Interviewer: The target is a fimbrial protein from Stenotrophomonas, possibly shown here as only one domain. Its sequence is: MNLSPLPRLRTVALVCLAAGNGPVLADEAQLTIKGRVLVGTCVLDIPEVPLADLRAADVATGDLGMQLGTIKVKSCIAVKQVNLKFTGATAEGDKDHWKNTAPAGEAAEGMSIVLKDGEKFENILKSGDARSFAPVADAGSYPFKAGYYHAEGQAFTSGAVAASITVSADYN
The binder is a 64-residue minibinder, and its starting sequence is: NPQFSEKLSQEEMVEIGIELGKHEGLTDDEIEELLELIAENPEANSVSSIMAMIHRIKAEAAQQ

Structure prediction before any mutation:
Amino acid sequence: MNLSPLPRLRTVALVCLAAGNGPVLADEAQLTIKGRVLVGTCVLDIPEVPLADLRAADVATGDLGMQLGTIKVKSCIAVKQVNLKFTGATAEGDKDHWKNTAPAGEAAEGMSIVLKDGEKFENILKSGDARSFAPVADAGSYPFKAGYYHAEGQAFTSGAVAASITVSADYN
Amino acid sequence: NPQFSEKLSQEEMVEIGIELGKHEGLTDDEIEELLELIAENPEANSVSSIMAMIHRIKAEAAQQ
Repeated sequence: MNLSPLPRLRTVALVCLAAGNGPVLADEAQLTIKGRVLVGTCVLDIPEVPLADLRAADVATGDLGMQLGTIKVKSCIAVKQVNLKFTGATAEGDKDHWKNTAPAGEAAEGMSIVLKDGEKFENILKSGDARSFAPVADAGSYPFKAGYYHAEGQAFTSGAVAASITVSADYN
Repeated sequence: NPQFSEKLSQEEMVEIGIELGKHEGLTDDEIEELLELIAENPEANSVSSIMAMIHRIKAEAAQQ
């Protein structure tokens, strides 16, 4: 349905000041207003955390070779809180520690991975755990420590140690 | 989830602050700035506070 083009077409009345000009023209142009309501999002960036080689002579019960790591978010838009969920295979009979998923034939036996976070990095971070933090402006980091774990009384062999941990994020 | 709600001593703040600051790529001068922020803000004595100070320092450096 065509609507009347009446409003303010009279603005061309000033054209009569120009000598020798052609006819006065009425102009209509479309003004388009566009916007977008954004859902809160970040880009999740999880670098590998390499551990230093552990000498067999230095293997002892407990946490070994703890290294600092950070789970990073960047390019956050409309985010007040990042919610992380951690999942992966657990060490045999030990739900507090992460299974060594290094390839068969290369894998050390009797070694698993520990993650720790919180104040003084003393809280065990295990499969099924959730954590939250707030970004600063459009970015943020969540600090943790990772290391080897060796249980008391367990035999071990030399070899590779790695953990495969899925970090899922949602945003508020 | 208050995993970072426990208060740290000033000695712990300095130690953890240096470790986190180096990991986040702060220069030696920026580490000194971080330690000044820690000293100036004794009520902000948690890991979350350290991370916020680090990101503030990095944001200010990017504007220079």
How does that starting design sit on the target?

Designer: The model can't say with any confidence. It doesn't settle on one placement, so no contact of the starting design can be trusted. Everything we discuss, structures and binding effects alike, is inferred by computation and not observed in an experiment. The parent sequence is whichever design is the best so far, and each variant is judged against it.

Interviewer: Begin with helix 1 and the starting design as the parent sequence. What is the expected affinity change for the L20F variant?

Designer: A decrease, by prediction. Leu20 has no reliable placement in the parent, and Phe20 has none either. Phenylalanine is bulkier and aromatic, but without a trustworthy pose the contacts can't explain the drop. The parent sequence keeps Leu20.

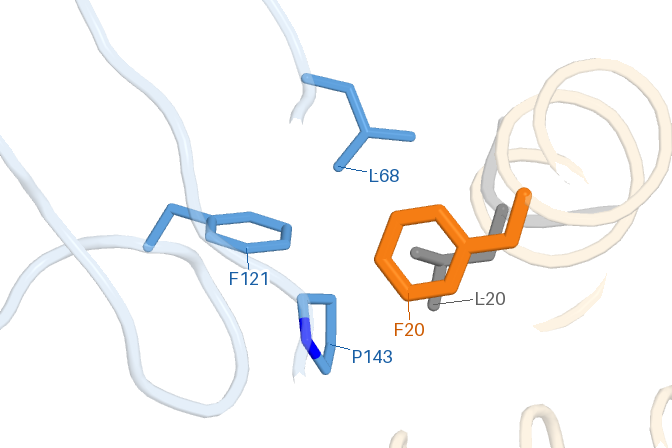
L20F on the binder, with the old side chain in gray, the new one in orange and target residues Leu68, Phe121 and Pro143 in blue. Throughout, dashed lines are the polar contacts of just the one model drawn; a bond that most other predictions lack is treated as absent in the text.

Interviewer: Next is a pair, Q3L + M51L, one mutation in the N-terminal loop and one in helix 3. Should it be avoided?

Designer: Not necessarily; the pair is predicted to be neutral. In the variant, the binder's Leu3 lies against the target's Arg131, and Leu51 rests on Pro143. The parent offers no dependable contacts for comparison. Two greasy side chains find partners, yet the modelled binding hardly moves, and the contacts don't show why. The parent sequence stays unchanged.

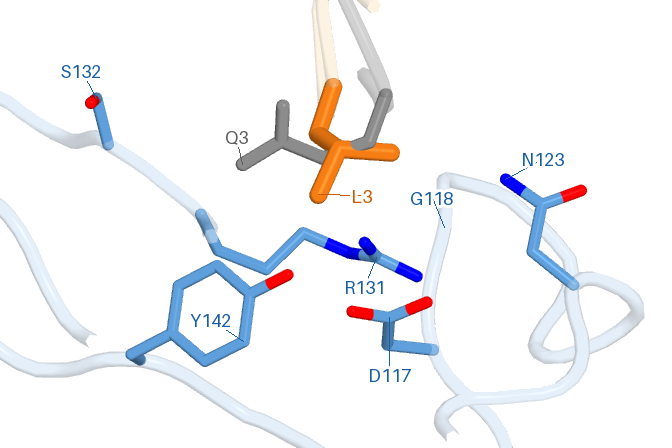
Q3L on the binder, near target residues Gly118, Asn123, Arg131 and Tyr142.

Interviewer: I need a binder at least as good as the parent sequence. Does Q3N, at that same loop position, clear the bar?

Designer: Yes, it matches the parent in the predictions, without passing it. Asn3 only grazes the target's Asn123. Asparagine is polar like glutamine but shorter, so little changes chemically. As Leu3 came out level too, though alongside M51L, this position looks undemanding. The mutation isn't carried forward.

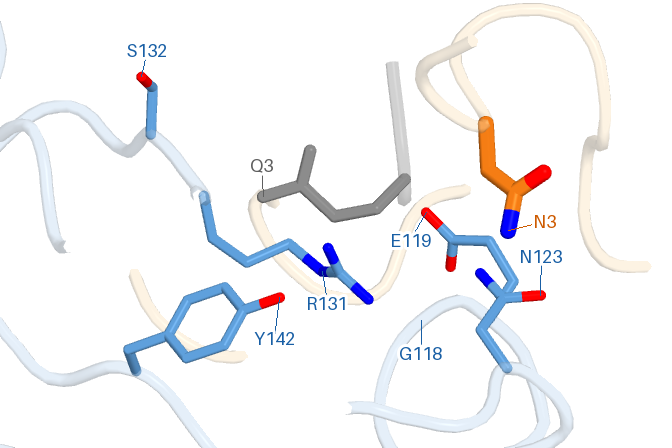
Q3N on the binder, with target residues Glu119, Asn123 and Arg131 among those drawn.

Interviewer: Now three together: F4I + I16L + E24R, the first in the loop and the others in helix 1. Does this variant show enhanced affinity over the parent sequence?

Designer: No, its expected affinity is diminished. None of the three positions has a reliable placement before or after, so there are no contacts to compare. E24R does swap a negative charge for a positive one, but the trio can't be separated, and no single mutation takes the blame. The parent sequence is still the starting design.

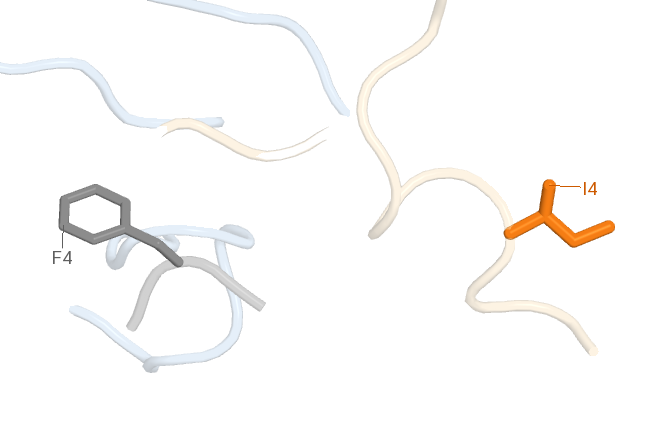
F4I on the binder, with the old binder laid onto the new pose and no target residue close enough to be drawn.

Interviewer: What is the expected affinity change for the L8W variant, in the loop just before helix 1?

Designer: An increase, by prediction. The parent's Leu8 has no dependable contacts, whereas Trp8 lies against the target's Lys120. A likely reason is size: tryptophan's broad aromatic ring can cover the long lysine side chain more fully than leucine can. L8W is carried forward, so the parent sequence now has Trp8.

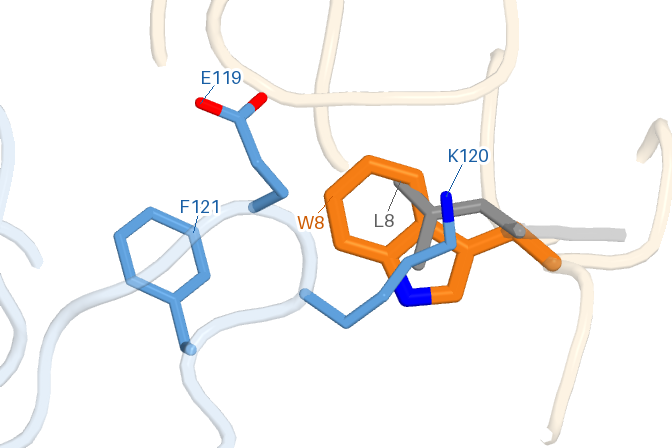
L8W on the binder, with the old binder laid onto the new pose, beside target residues Glu119, Lys120 and Phe121.

Interviewer: With Trp8 in place, should E24Y in helix 1 be avoided?

Designer: Yes, predicted binding drops by a large margin. In the parent, Glu24 hydrogen-bonds to the target's Ser141. With Tyr24, the model no longer gives a confident placement. Tyrosine is still polar at its tip, but it is bulkier and has no negative charge, which probably suits this spot poorly. Glu24 stays.

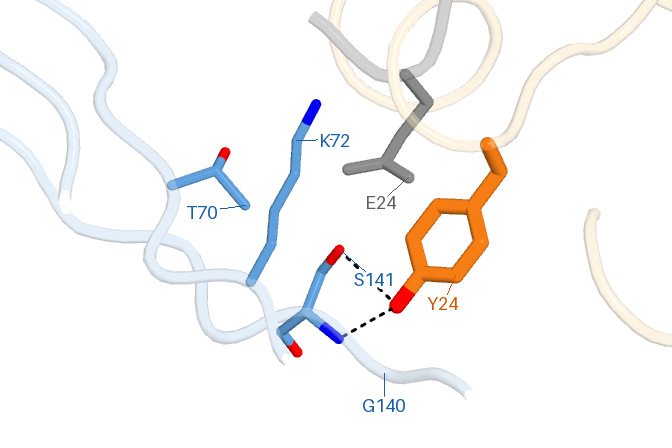
E24Y on the binder, near target residues Thr70, Lys72, Gly140 and Ser141.

Interviewer: Another trio: E6K in the first loop, S46T in the loop before helix 3, and V47L at the start of that helix. Does it at least equal the parent sequence?

Designer: Yes, and it surpasses it in the predictions. Glu6 only brushed the target's Lys120; Lys6 lies against Glu119 and hydrogen-bonds to Asn123. Thr46 loses the hydrogen bond Ser46 made to Glu119 and keeps only a light touch. Leu47 still rests on Phe121 and Pro143, and its backbone still bonds to Glu119, though less extensively than Val47's did.

Elsewhere, Lys7 gains a backbone hydrogen bond to Lys120, and Trp8 a hydrogen bond to Glu119. In exchange, Leu20 leaves Pro143, and His23 and Asn45 each lose a backbone hydrogen bond. Replacing a negative charge with a positive one near Glu119 plausibly helps, but the gain belongs to the three together. All three enter the parent sequence.

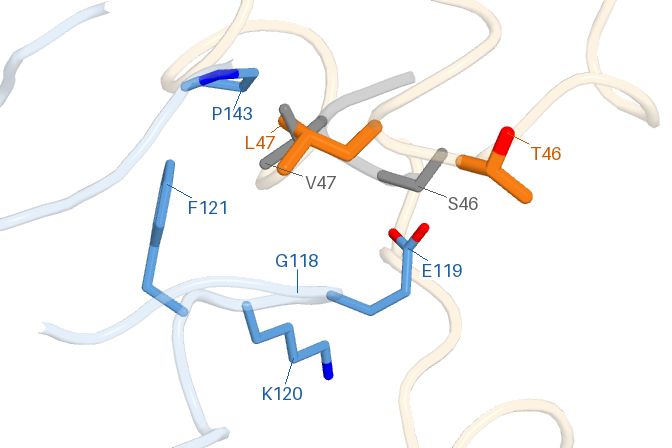
V47L and S46T on the binder, near target residues Glu119, Lys120, Phe121 and Pro143.

Interviewer: Does the W8L + I16F variant show enhanced affinity over that new parent sequence?

Designer: No, it is predicted to be much diminished. Trp8 hydrogen-bonds to Glu119 and covers Glu119, Lys120 and Phe121; Leu8 keeps only Lys120. Phe16 holds Ile16's contact with Phe121 and adds Lys120. The binder's Glu19 also gains a salt bridge with Lys145, while Lys7 loses its backbone bond to Lys120. The lost tryptophan contacts probably matter, since leucine is smaller and can't hydrogen-bond through its side chain, but the pair doesn't isolate either mutation. The parent keeps Trp8 and Ile16.

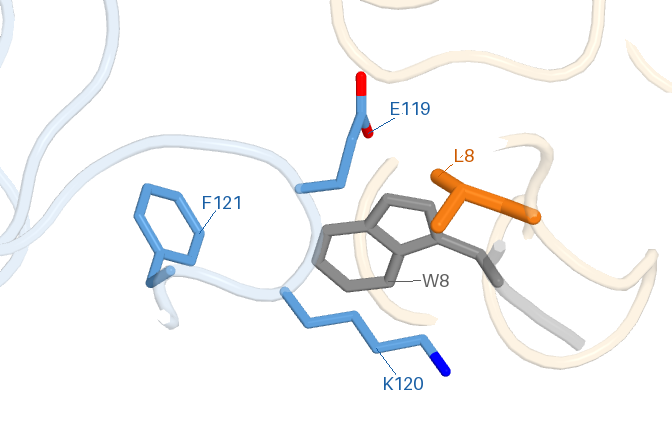
W8L on the binder, near target residues Glu119, Lys120 and Phe121.

Interviewer: Then take position 16 by itself. What is the expected affinity change for the I16M variant?

Designer: A decrease, and a large one in the model. Met16 still lies against the target's Phe121, just as Ile16 does, so the direct contact doesn't explain the result. The visible losses are elsewhere: Lys7's backbone bond to Lys120, Trp8's contact with Phe121 and Glu24's salt bridge with Lys72. Both side chains are hydrophobic, so the difference may lie in shape. Ile16 remains.

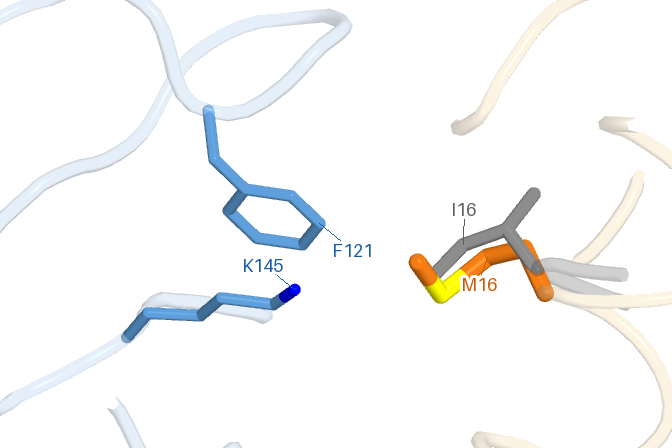
I16M on the binder, near target residues Phe121 and Lys145.

Interviewer: Should H23E, further along helix 1, be avoided?

Designer: Yes, binding is predicted to drop. His23 covers the target's Leu68, Gly69 and Thr70 and hydrogen-bonds to Thr70. Glu23 keeps that bond but no longer covers Gly69. In helix 3, Met51 loses its contact with Ser141 and His55 loses its hydrogen bonds there. Glutamate lacks histidine's aromatic ring, which may be why it covers this patch less well. The parent sequence keeps His23.

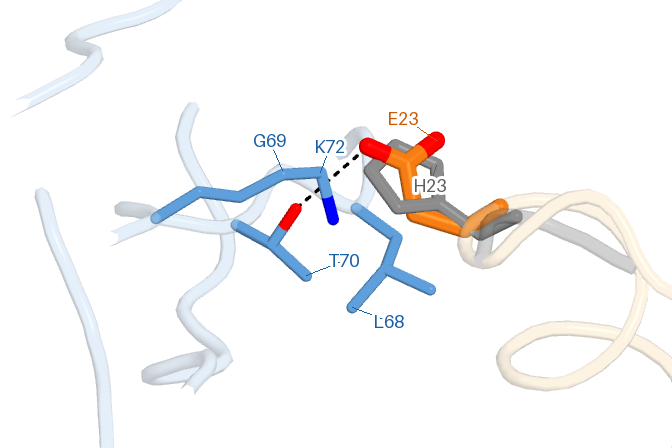
H23E on the binder, near target residues Leu68, Gly69, Thr70 and Lys72.

Interviewer: Consider E19D + L20I in helix 1 with L47R in helix 3. Does that variant clear the parent's bar?

Designer: No, it falls far short by prediction. In the parent, Glu19 and Leu20 both lie against the target's Leu68, while Leu47 rests on Phe121 and Pro143 and bonds to Glu119 through its backbone. The variant has no confident placement at any of the three. A charged arginine seems a poor match for the hydrophobic surface beneath Leu47, though the other two mutations may contribute. None is kept.

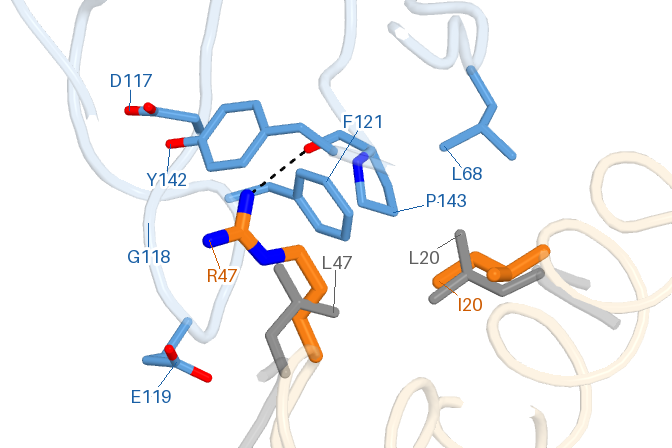
L47R and L20I on the binder, with target residues Leu68, Glu119, Phe121 and Pro143 among those drawn.

Interviewer: Helix 2 next. Does the L37E variant show enhanced affinity over the parent sequence?

Designer: Yes, enhanced, according to the model. Neither Leu37 nor Glu37 has a lasting contact with the target, so the interface doesn't explain the gain. Glutamate is charged and suits water better than leucine does, so the benefit may come through the binder itself, but that is a guess. L37E joins the parent sequence.

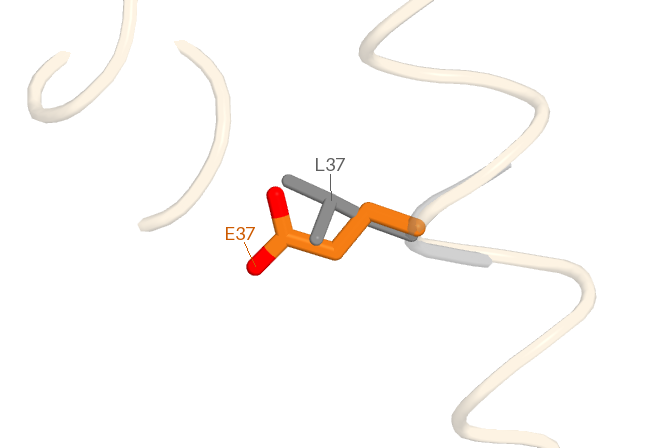
L37E on the binder, with no target residue close enough to be drawn.

Interviewer: What is the expected affinity change for S48A + K58L, both in helix 3?

Designer: An increase, again by prediction. Neither position holds a steady contact with the target before or after. What changes is at helix 1, where Glu24 gains a hydrogen bond to Thr70 and lies against it. How two distant mutations would produce that isn't clear from the contacts, and their shares can't be split. Both are carried forward.

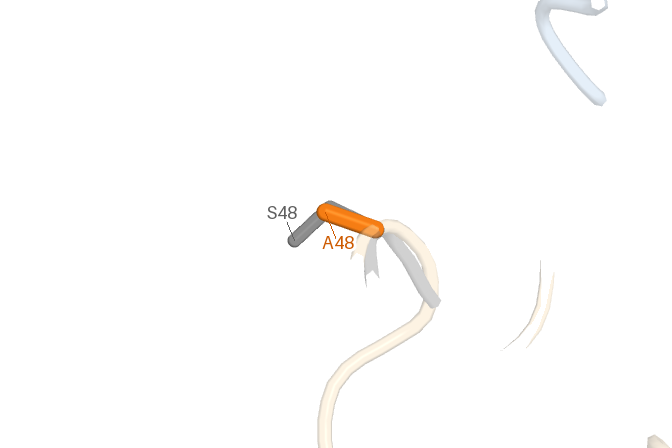
S48A on the binder, with no target residue close enough to be drawn.

Interviewer: The parent has changed since H23E was last considered. Should H23E be avoided in this background?

Designer: Yes, predicted binding drops, this time by a large margin. Glu23 again holds Leu68 and Thr70 but gives up Gly69. Glu24 also leaves Thr70, Leu47 leaves Glu119, and His55 no longer lies against Ser141. The same inference fits: without the aromatic ring, the patch is less well covered. His23 stays in the parent sequence.

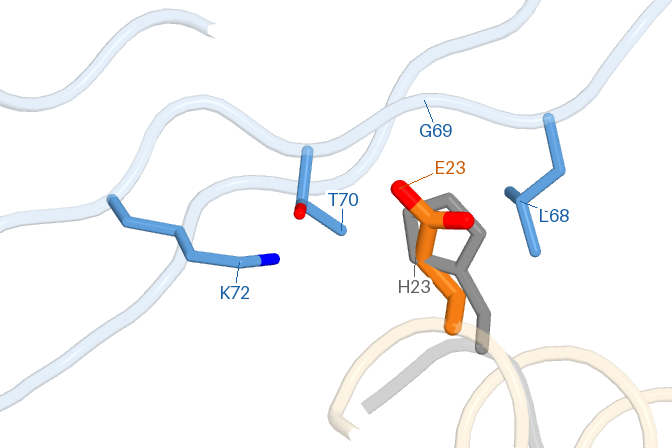
H23E on the binder in the later parent, near target residues Leu68, Gly69, Thr70 and Lys72.

Interviewer: Position 47 alone, then, with L47H. Is it at least as good as the parent sequence?

Designer: No, it falls well short in the predictions. Leu47 rests on Glu119, Phe121 and Pro143, with its backbone bonded to Glu119. His47 has no confident placement. Histidine is more polar than leucine, which probably suits the Phe121 and Pro143 surface less well. Leu47 is retained.

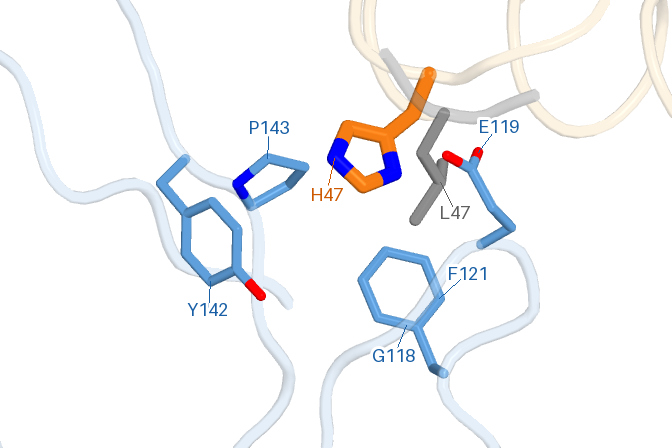
L47H on the binder, near target residues Glu119, Phe121, Tyr142 and Pro143.

Interviewer: Does N1W + I16M + M51T, spread over the first loop, helix 1 and helix 3, show enhanced affinity over the parent sequence?

Designer: No, diminished, by the model's estimate. Position 1 has no lasting contact either way. Met16 keeps Phe121 and adds Leu68, while Thr51 merely skims Ser141 and Pro143, where Met51 sits firmly. Leu20 gains Pro143, but Glu24 loses Thr70 and Leu47 loses Glu119. Threonine is smaller than methionine, which likely accounts for the thinner contact at 51. The overall drop can't be pinned on one mutation, though I16M did poorly alone in an earlier parent. The parent sequence is unchanged.

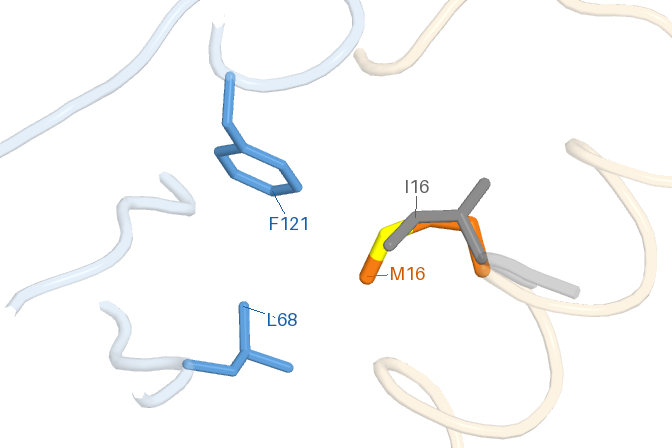
I16M on the binder, near target residues Leu68 and Phe121.

Interviewer: What is the expected affinity change for S5N, in the first loop?

Designer: None to speak of, in the predictions. Ser5 has no steady partner on the target, and Asn5 only skims Glu119. One small polar residue replaces another, so a flat result is unsurprising. Ser5 stays.

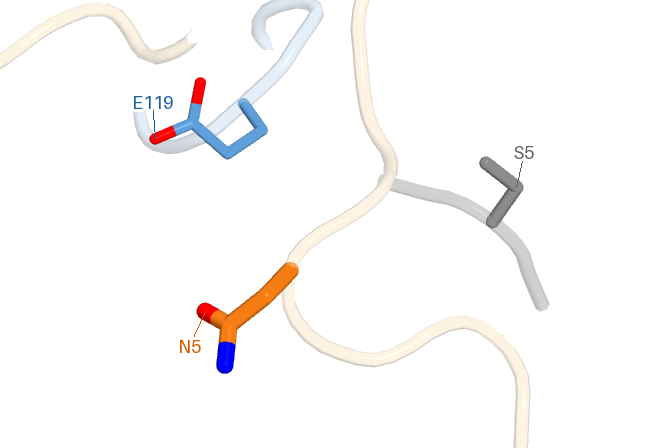
S5N on the binder, with the old binder laid onto the new pose, near target residue Glu119.

Interviewer: And E30Q in helix 2, should that be avoided?

Designer: Not necessarily; it's neutral by prediction. Neither Glu30 nor Gln30 keeps a contact with the target. The mutation removes a negative charge but leaves the size similar, and away from the interface that appears to matter little. The parent sequence keeps Glu30.

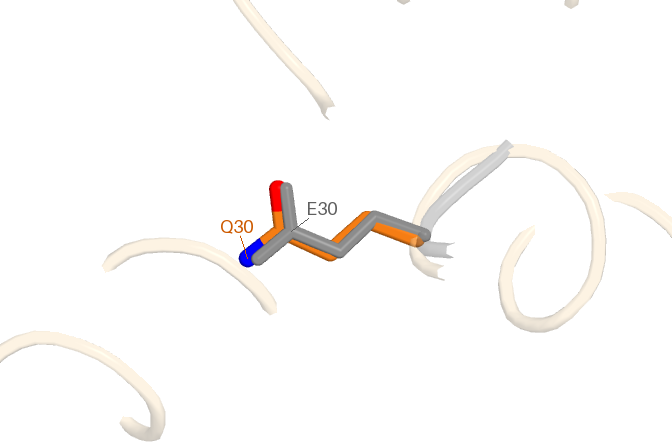
E30Q on the binder, with no target residue close enough to be drawn.

Interviewer: Here is L20P + M51L + A52G, one mutation in helix 1 and two in helix 3. Does it clear the parent's bar?

Designer: No, it falls far short in the model. Leu20 lies against the target's Leu68, Met51 against Ser141 and Pro143, and Ala52 lightly touches Val136. In the variant, all three lose any confident placement. Proline tends to disrupt helices, so L20P is a plausible culprit, but the trio doesn't isolate it. The parent sequence stands.

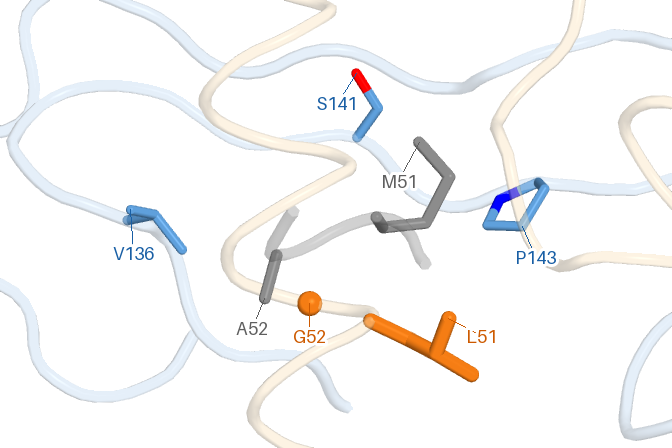
M51L and A52G on the binder, with the variant laid onto the earlier design's pose, near target residues Val136, Ser141 and Pro143.

Interviewer: So which design is the overall best, and how does it sit?

Designer: It is the parent sequence that came out of S48A + K58L, and it carries E6K, L8W, L37E, S46T, V47L, S48A and K58L. It is predicted to be far better than the starting design, and its pose is now confident. Its sequence is: NPQFSKKWSQEEMVEIGIELGKHEGLTDDEIEELLEEIAENPEANTLASIMAMIHRILAEAAQQ

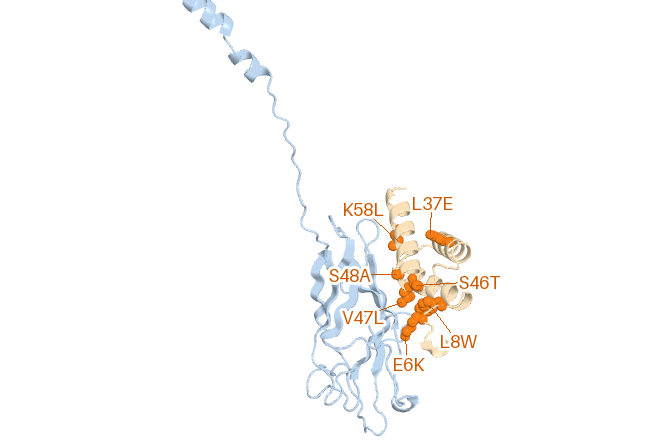
The whole final complex, with the target in pale blue, the binder in pale orange and the side chains that differ from the start as orange spheres.

Interviewer: What does this target want from a binder?

Designer: The predictions favor a first loop and two helices, 1 and 3, that together cover a mixed surface. At position 8, they favor a large aromatic: Trp8 covers Glu119, Lys120 and Phe121 and hydrogen-bonds to Glu119. At 47, they favor leucine against Phe121 and Pro143. Histidine there fares far worse alone, and arginine does so within a trio, so polar or charged side chains are best avoided.

In helix 1, isoleucine is favored at 16, facing Phe121; methionine looks hydrophobic enough but fares far worse alone. His23 suits the patch of Leu68, Gly69 and Thr70, and glutamate loses out there in two different parents. Glu24 should keep its negative charge, with Thr70 and Ser141 as its partners. Tyrosine fails there alone, while the evidence against arginine comes only from a trio. Leu20 is also worth keeping: phenylalanine does worse alone, though in a parent without a clear pose, and isoleucine and proline appear only in losing combinations.

In helix 3, Met51 reaches Ser141 and Pro143, but its replacements were never tried alone. His55 hydrogen-bonds to Ser141, and Glu12, in helix 1, forms a salt bridge with Lys120. Both look useful, yet neither was varied.

Positions 3, 5 and 30 appear tolerant, so they are poor places to look for large gains. Finally, L37E and S48A + K58L are predicted to help without touching the target, so residues away from the interface deserve attention too, even when the contacts can't say why.